A histidine on a beta strand, among valines and a methionine, marked this site on a regulatory protein from Bacillales.

The target's sequence: MTTLKIGHGNIVIAHRVLTIEEAATETVRRIMRKEQDENRLVDGTAGHKTRSLIFMNSGHVVASAIRKKTLIRRLKEKRSGKNKDGNHVDSE

The starting 90-residue minibinder: SLREEYEKALKKLEKFIEKHEEDFEDFYIQLGKGKPPKIKGLRIVRVGKAYAYLEEGAENSPAFKEFIELVKELAELYNKIEEEAKKASQ

Backbone model:
């Protein structure tokens, strides 16, 4: 059971992540707005531009300022147990 | 270093989750700034300057105090790390 750093001091549980999508298209941004209107959007951006949406097993969506590719790499490292060098609290 | 202490604190939280997974399976931790809005299905607990988003009912767990102390430790270390980073950028 490991944690995933999603930027700017925001943390989720790695094995509870279902999927990660880039917030690059109108379709994905419309999903984000809907989740926010339904009070299911957790804002993990600390006020920075949203780059990814993280879909959680709980049914919540977490917004992150970290790009999808970076989050996927971090997630794979956490599931393999390779969290070397304390890859900084909030390195982007 | 502060970063090493922070990683040790994260590992303590990970071990805690493994021991209490039925009560603390779904949570989110916000160590950065921002007052959170209400979120359906989650209880939001302020821990110093941080927020923990917990399953409703987790606050009644016998392990709740331990969880809050772990978040508090993370928040304190995070704030120190951010302050050092701010000084380095001046």
């Amino acid at each position: 059971m490991t944690t995933l750093k999603i930027g700017h001091g925001n943390i989720v549980i790695a094995h509870r992540v279902l999927t990660i999508e880039e917030a690059a298209t109108e379709t994905v941004r419309r999903i984000m707005r809907k989740e926010q209107d339904e009070n299911r959007l957790v804002d993990g951006t600390a006020g920075h531009k949203t780059r990814s949406l993280i879909f959680m097993n709980s049914g919540h969506v977490v917004a992150s300022a970290i790009r999808k590719k970076t989050l996927i790499r971090r997630l794979k490292e956490k599931r393999s147990g390779k969290n070397k060098d304390g890859n900084h609290v909030d390195s982007e | 270093s502060l970063r090493e202490e922070y990683e040790k604190a994260l590992k303590k939280l990970e071990k805690f989750i493994e021991k209490h997974e039925e009560d603390f399976e779904d949570f989110y931790i916000q160590l950065g700034k921002g007052k959170p809005p209400k979120i359906k299905g989650l209880r939001i607990v302020r821990v110093g300057k941080a927020y923990a988003y917990l399953e409703e009912g987790a606050e009644n767990s016998p392990a709740f105090k331990e969880f809050i102390e772990l978040v508090k430790e993370l928040a304190e270390l995070y704030n120190k790390i951010e302050e050092e980073a701010k000084k380095a950028s001046q």

Every structure and binding outcome here was computed, and nothing was measured.

The binder's first strand paired with target Gly9 and Ile11, its first helix lay along the target's N-terminus, and its loops reached Arg16 and that histidine, His60. Each design altered the best so far, called the template.

G32Q+Y78N replaced the binder's loop residue Gly32, which grazed target His8 and Gly9, and its helical Tyr78, which rested on both and hydrogen-bonded to His8's backbone. The design was predicted to bind worse. Gln32 made only glancing contact, and Asn78 seemed too short to stand in for the ring.

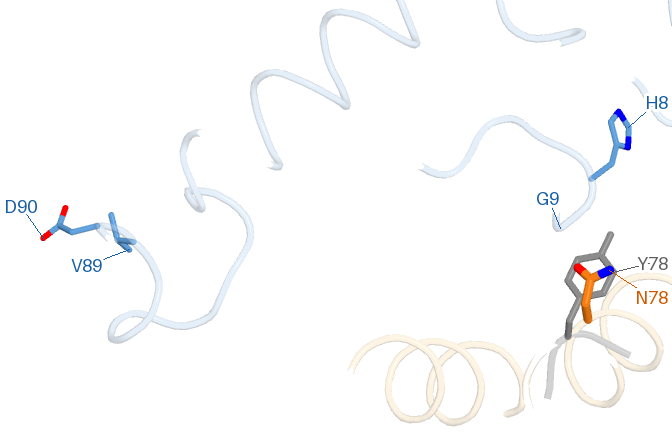
Y78N near target His8 and Gly9, with the old side chain gray, the new orange and target residues blue. In every panel, a dashed line is a polar contact in that particular model; the description keeps to bonds found in a majority of the models.

E21L+D26S changed a binder loop where Glu21 brushed target Met1, while Asp26 salt-bridged Arg16 and touched Ser58. This was a poorer predicted binder. Leu21 settled against Met1, but that apparently could not repay the lost charge pair.

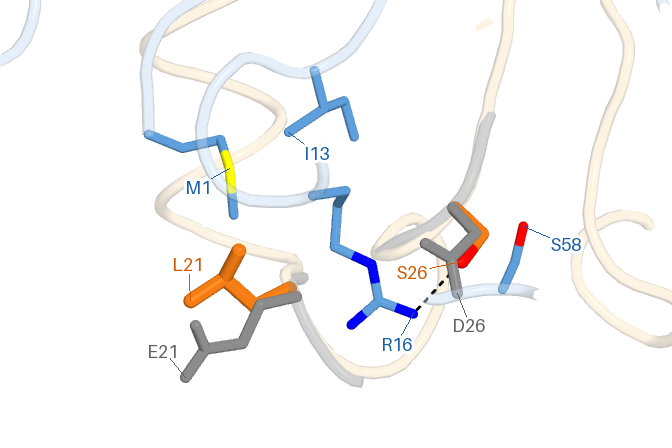
D26S and E21L with target Met1, Arg16 and Ser58.

L10A+E25L replaced the binder's helical Leu10, loosely touching target Thr3, Lys5 and Ile11, and loop residue Glu25, another salt-bridge partner of Arg16. Binding became far less likely, by the model. Ala10 lost touch and Leu25 held Arg16 only through its backbone, so either change could have mattered.

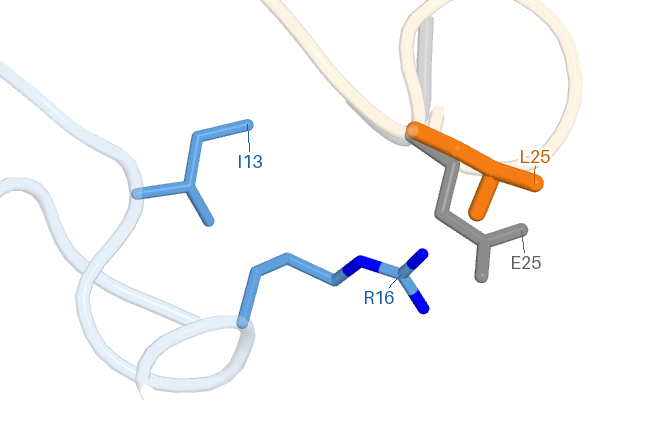
E25L with target Ile13 and Arg16.

D26E+L42N lengthened the acid facing target Arg16 and replaced a loop leucine lying against His60. It was predicted to bind far worse. Glu26 kept the salt bridge and Asn42 hydrogen-bonded to His60, but binder Tyr28 left target Met56 and Ser58, suggesting disturbed packing nearby.

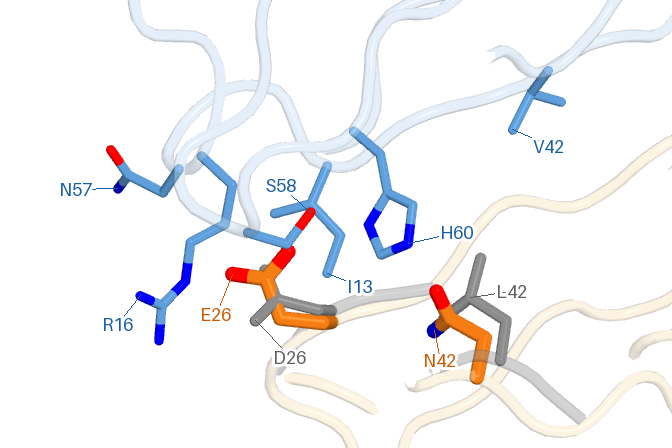
D26E and L42N with target Arg16, Ser58 and His60.

L10K+I39Y put a charge at the binder's lightly engaged Leu10 and enlarged its loop residue Ile39, which leaned on target Val42. The result was a far poorer predicted binder. No reliable bound arrangement emerged, so contacts could not explain why.

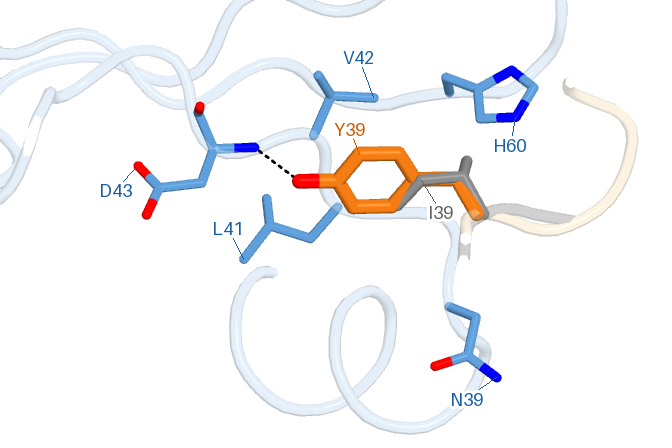
I39Y with target Asn39, Val42 and His60.

F24Y+L42R altered two binder loop residues: Phe24, which skimmed target Ile13, and Leu42, beside His60. This design was predicted to bind better and became the template. Tyr24 stayed peripheral, while Arg42 lay against His60 and hydrogen-bonded to Ser58. Arginine's long stem and polar tip may have suited that spot, though neither change was tested alone. Binder Asp26 now touched Arg16 without a salt bridge.

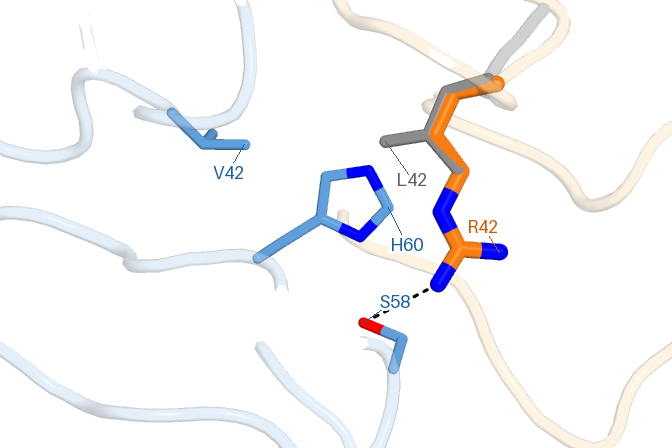
L42R with target Val42, Ser58 and His60.

E14D+L31K shortened the binder's helical Glu14, which bonded to target Thr3 and Lys78, and replaced strand residue Leu31, paired with Gly9. The model made it far less likely to bind. Asp14 kept the polar bonds, whereas Lys31 came away from the target, pointing to a loosened strand.

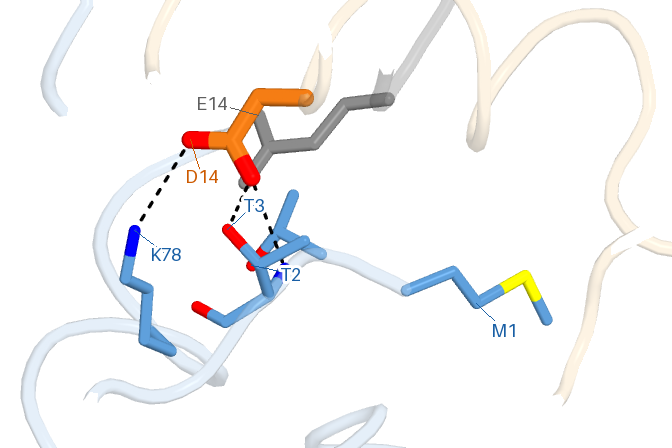
E14D with target Thr2, Thr3 and Lys78.

Y28M+R42L undid the arginine beside target His60 and replaced the binder's strand residue Tyr28, which covered Val12, Val42, Met56, His60 and Val62 and hydrogen-bonded to Ser58. Predicted binding was far worse. Met28 reached the valines but not Met56 or His60, and both positions lost their bonds to Ser58. A flexible chain probably filled this patch less well than a ring.

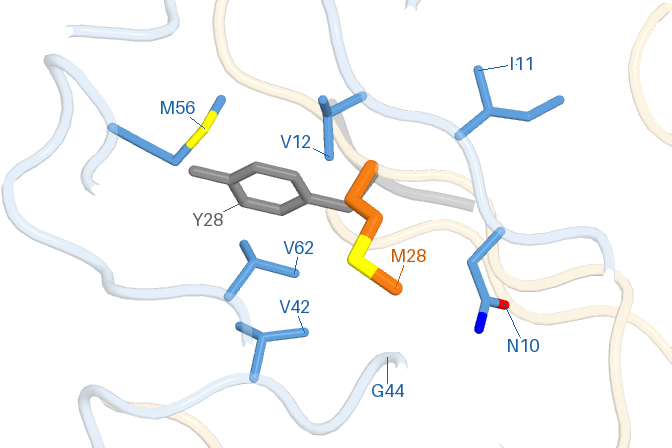
Y28M with target Val12, Val42, Met56 and Val62.

E25R+F27Y reversed a charge paired with target Arg16 and added a hydroxyl to the binder's loop residue Phe27, on Ile13. It gave a far poorer predicted binder. Tyr27 still met Ile13, but Arg25 sat close to Arg16, where the two positive charges likely repelled.

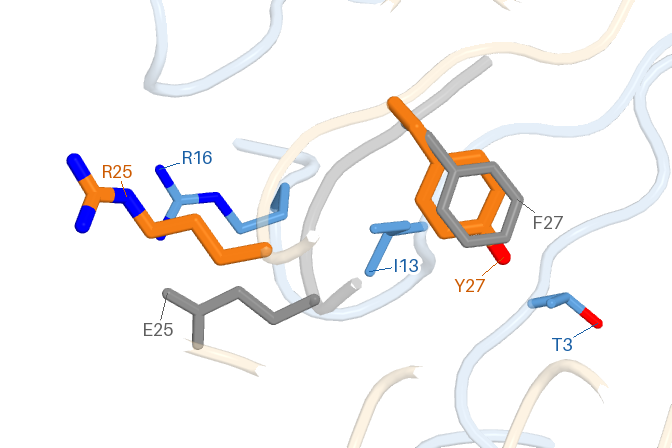
E25R and F27Y with target Ile13 and Arg16.

E21M+D26A removed two binder loop acids then touching target Met1 and Arg16, respectively. The design was much less likely to bind, by the model. Met21 moved to target His15, Ala26 hardly reached Arg16, and the binder's helix lost contacts with Met1 and Thr3. That rearrangement may have outweighed new contacts made by binder Phe27.

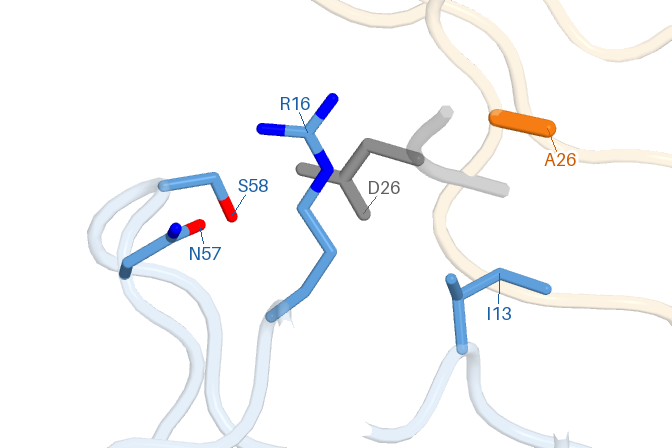
D26A with target Ile13, Arg16 and Ser58.

F27L+Y28F swapped the ring on target Ile13 for leucine and removed the hydroxyl bonded to Ser58. A better predicted binder resulted, and both changes joined the template. Leu27 kept Ile13, while Phe28 lay among target Asn10, Val12, Val42, Gly44 and Val62. The Ser58 bond was evidently dispensable, perhaps because a plain ring suited this largely nonpolar surface.

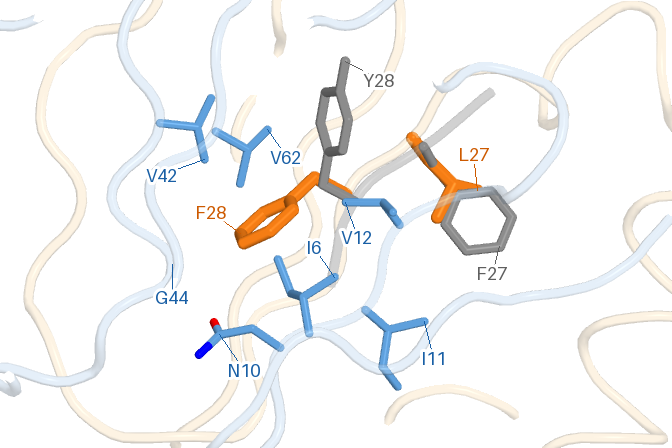
Y28F and F27L with target Val12, Val42 and Val62.

E18D+R42H shortened the binder's helical Glu18, which touched target Met1 and bonded to its backbone, and replaced Arg42 on His60. This one was predicted to bind worse. His42 still met His60, and Asp18 kept the hydrogen bond but not the packing, a possible cost of its shorter reach.

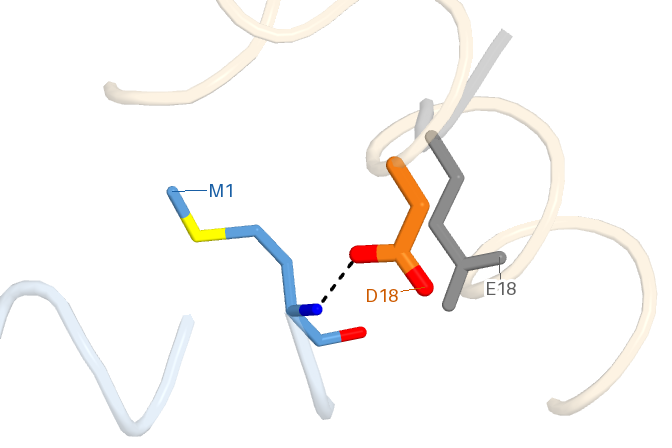
E18D with target Met1.

E25Q+R42Y neutralized binder Glu25, by then only brushing target Arg16 and its surroundings, and exchanged the arginine on His60 for a ring. Predicted binding was about the same, so the template stood. Gln25 rested on Arg16 and Tyr42 on Val42 and His60, gains perhaps offset by binder Glu18 losing its bond to Met1.

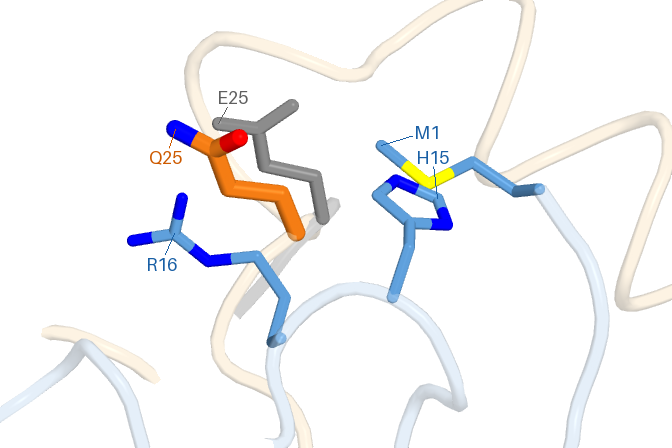
E25Q with target Met1, His15 and Arg16.

R3Y+E82R changed two binder helix residues with no lasting target contact. The design was about as likely to bind, by the model, and was not kept. Tyr3 found target Asn87 and Arg82 found nothing, consistent with both lying outside the main interface.

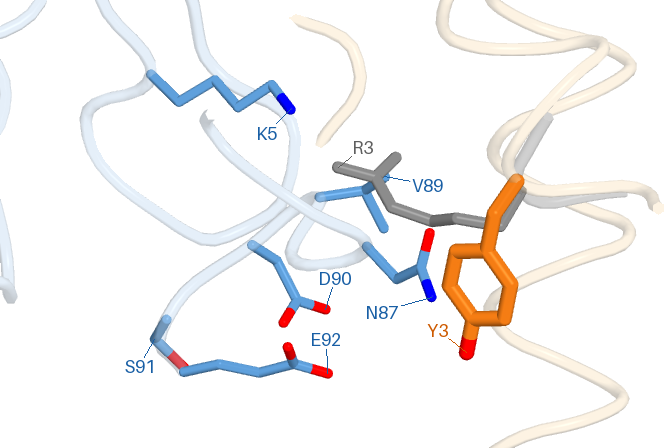
R3Y with target Lys5 and Asn87.

Q30M+L31I altered the binder's strand, where Gln30 grazed target Gly9, Asn10 and Asp43, and Leu31 paired with Gly9. It was predicted to bind better and became the template. Met30 nestled against Asn10 and Val42, Ile31 touched Gly9 and bonded through its backbone to Asn10, and binder Phe28 reached Met56 and His60. Fuller nonpolar packing along the strand was a plausible reason.

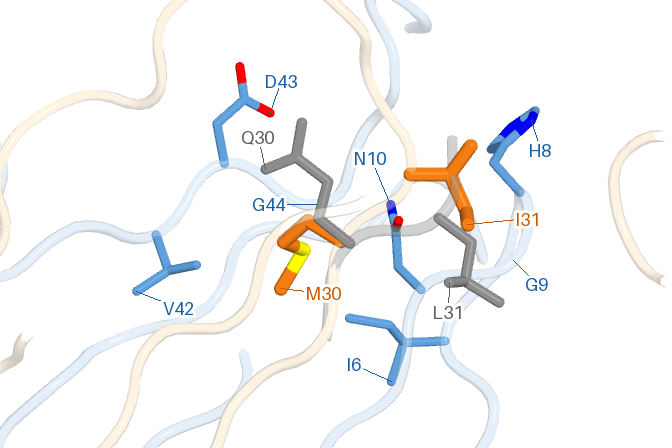
Q30M and L31I with target Gly9, Asn10 and Val42.

I29W+I39Q replaced binder Ile29, whose backbone paired with target Ile11, and Ile39, which sat on Val42 and His60. This was a far poorer predicted binder. Gln39 hydrogen-bonded to His60, Trp29 paired with Ile13 instead of Ile11, and binder Phe28 lost Met56 and Val62. The bulky tryptophan may have pushed the strand out of register.

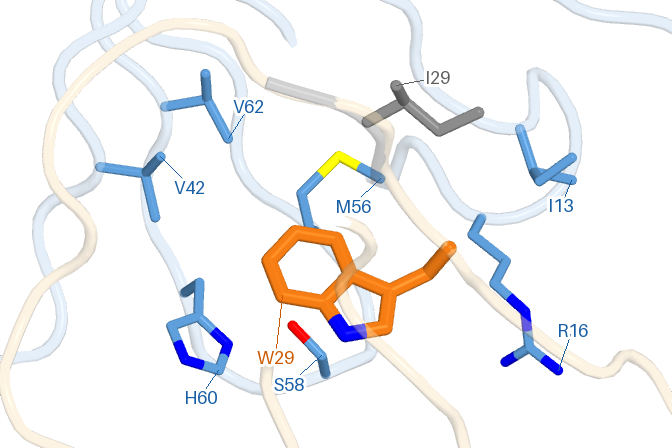
I29W, with the old binder overlaid on the new pose, near target Ile13, Met56, Ser58 and His60.

The best design combined F24Y+L42R, F27L+Y28F and Q30M+L31I, and was predicted to bind far better than the start.

Its sequence: SLREEYEKALKKLEKFIEKHEEDYEDLFIMIGKGKPPKIKGRRIVRVGKAYAYLEEGAENSPAFKEFIELVKELAELYNKIEEEAKKASQ

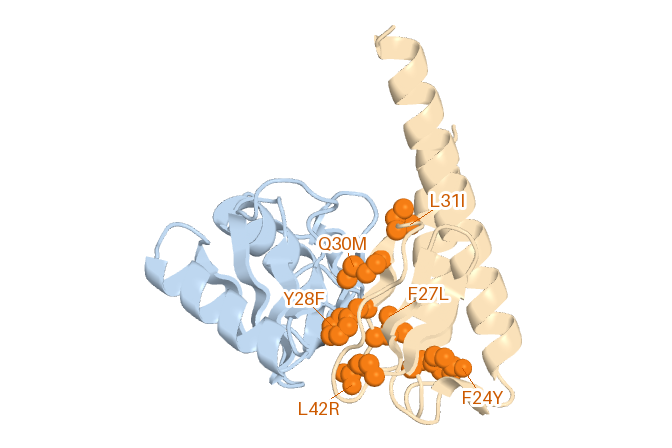
The final complex, with the target pale blue, the binder pale orange and side chains that differ from the start as orange spheres.

For this target, the predictions favored a binder strand paired with target Ile11 and lined with nonpolar side chains: Phe28 over the valines and Met56, then Ile29, Met30 and Ile31. Around it, they favored binder Leu27 on Ile13, Ile39 on Val42, Tyr78 on His8, and a large residue at position 42, arginine or perhaps tyrosine, against His60. The best design also kept binder acids at 7 and 14 for target Lys5 and Lys78, at 18 beside Met1, and at 25 and 26 near Arg16, although glutamine appeared tolerable at 25.

Because changes came in pairs, individual blame remained uncertain. Still, the predictions argued against a positive charge at binder position 25 or 31, small residues at 26 or 78, losing the ring at 28, and replacing the isoleucines at 29 and 39 with bulky or polar side chains.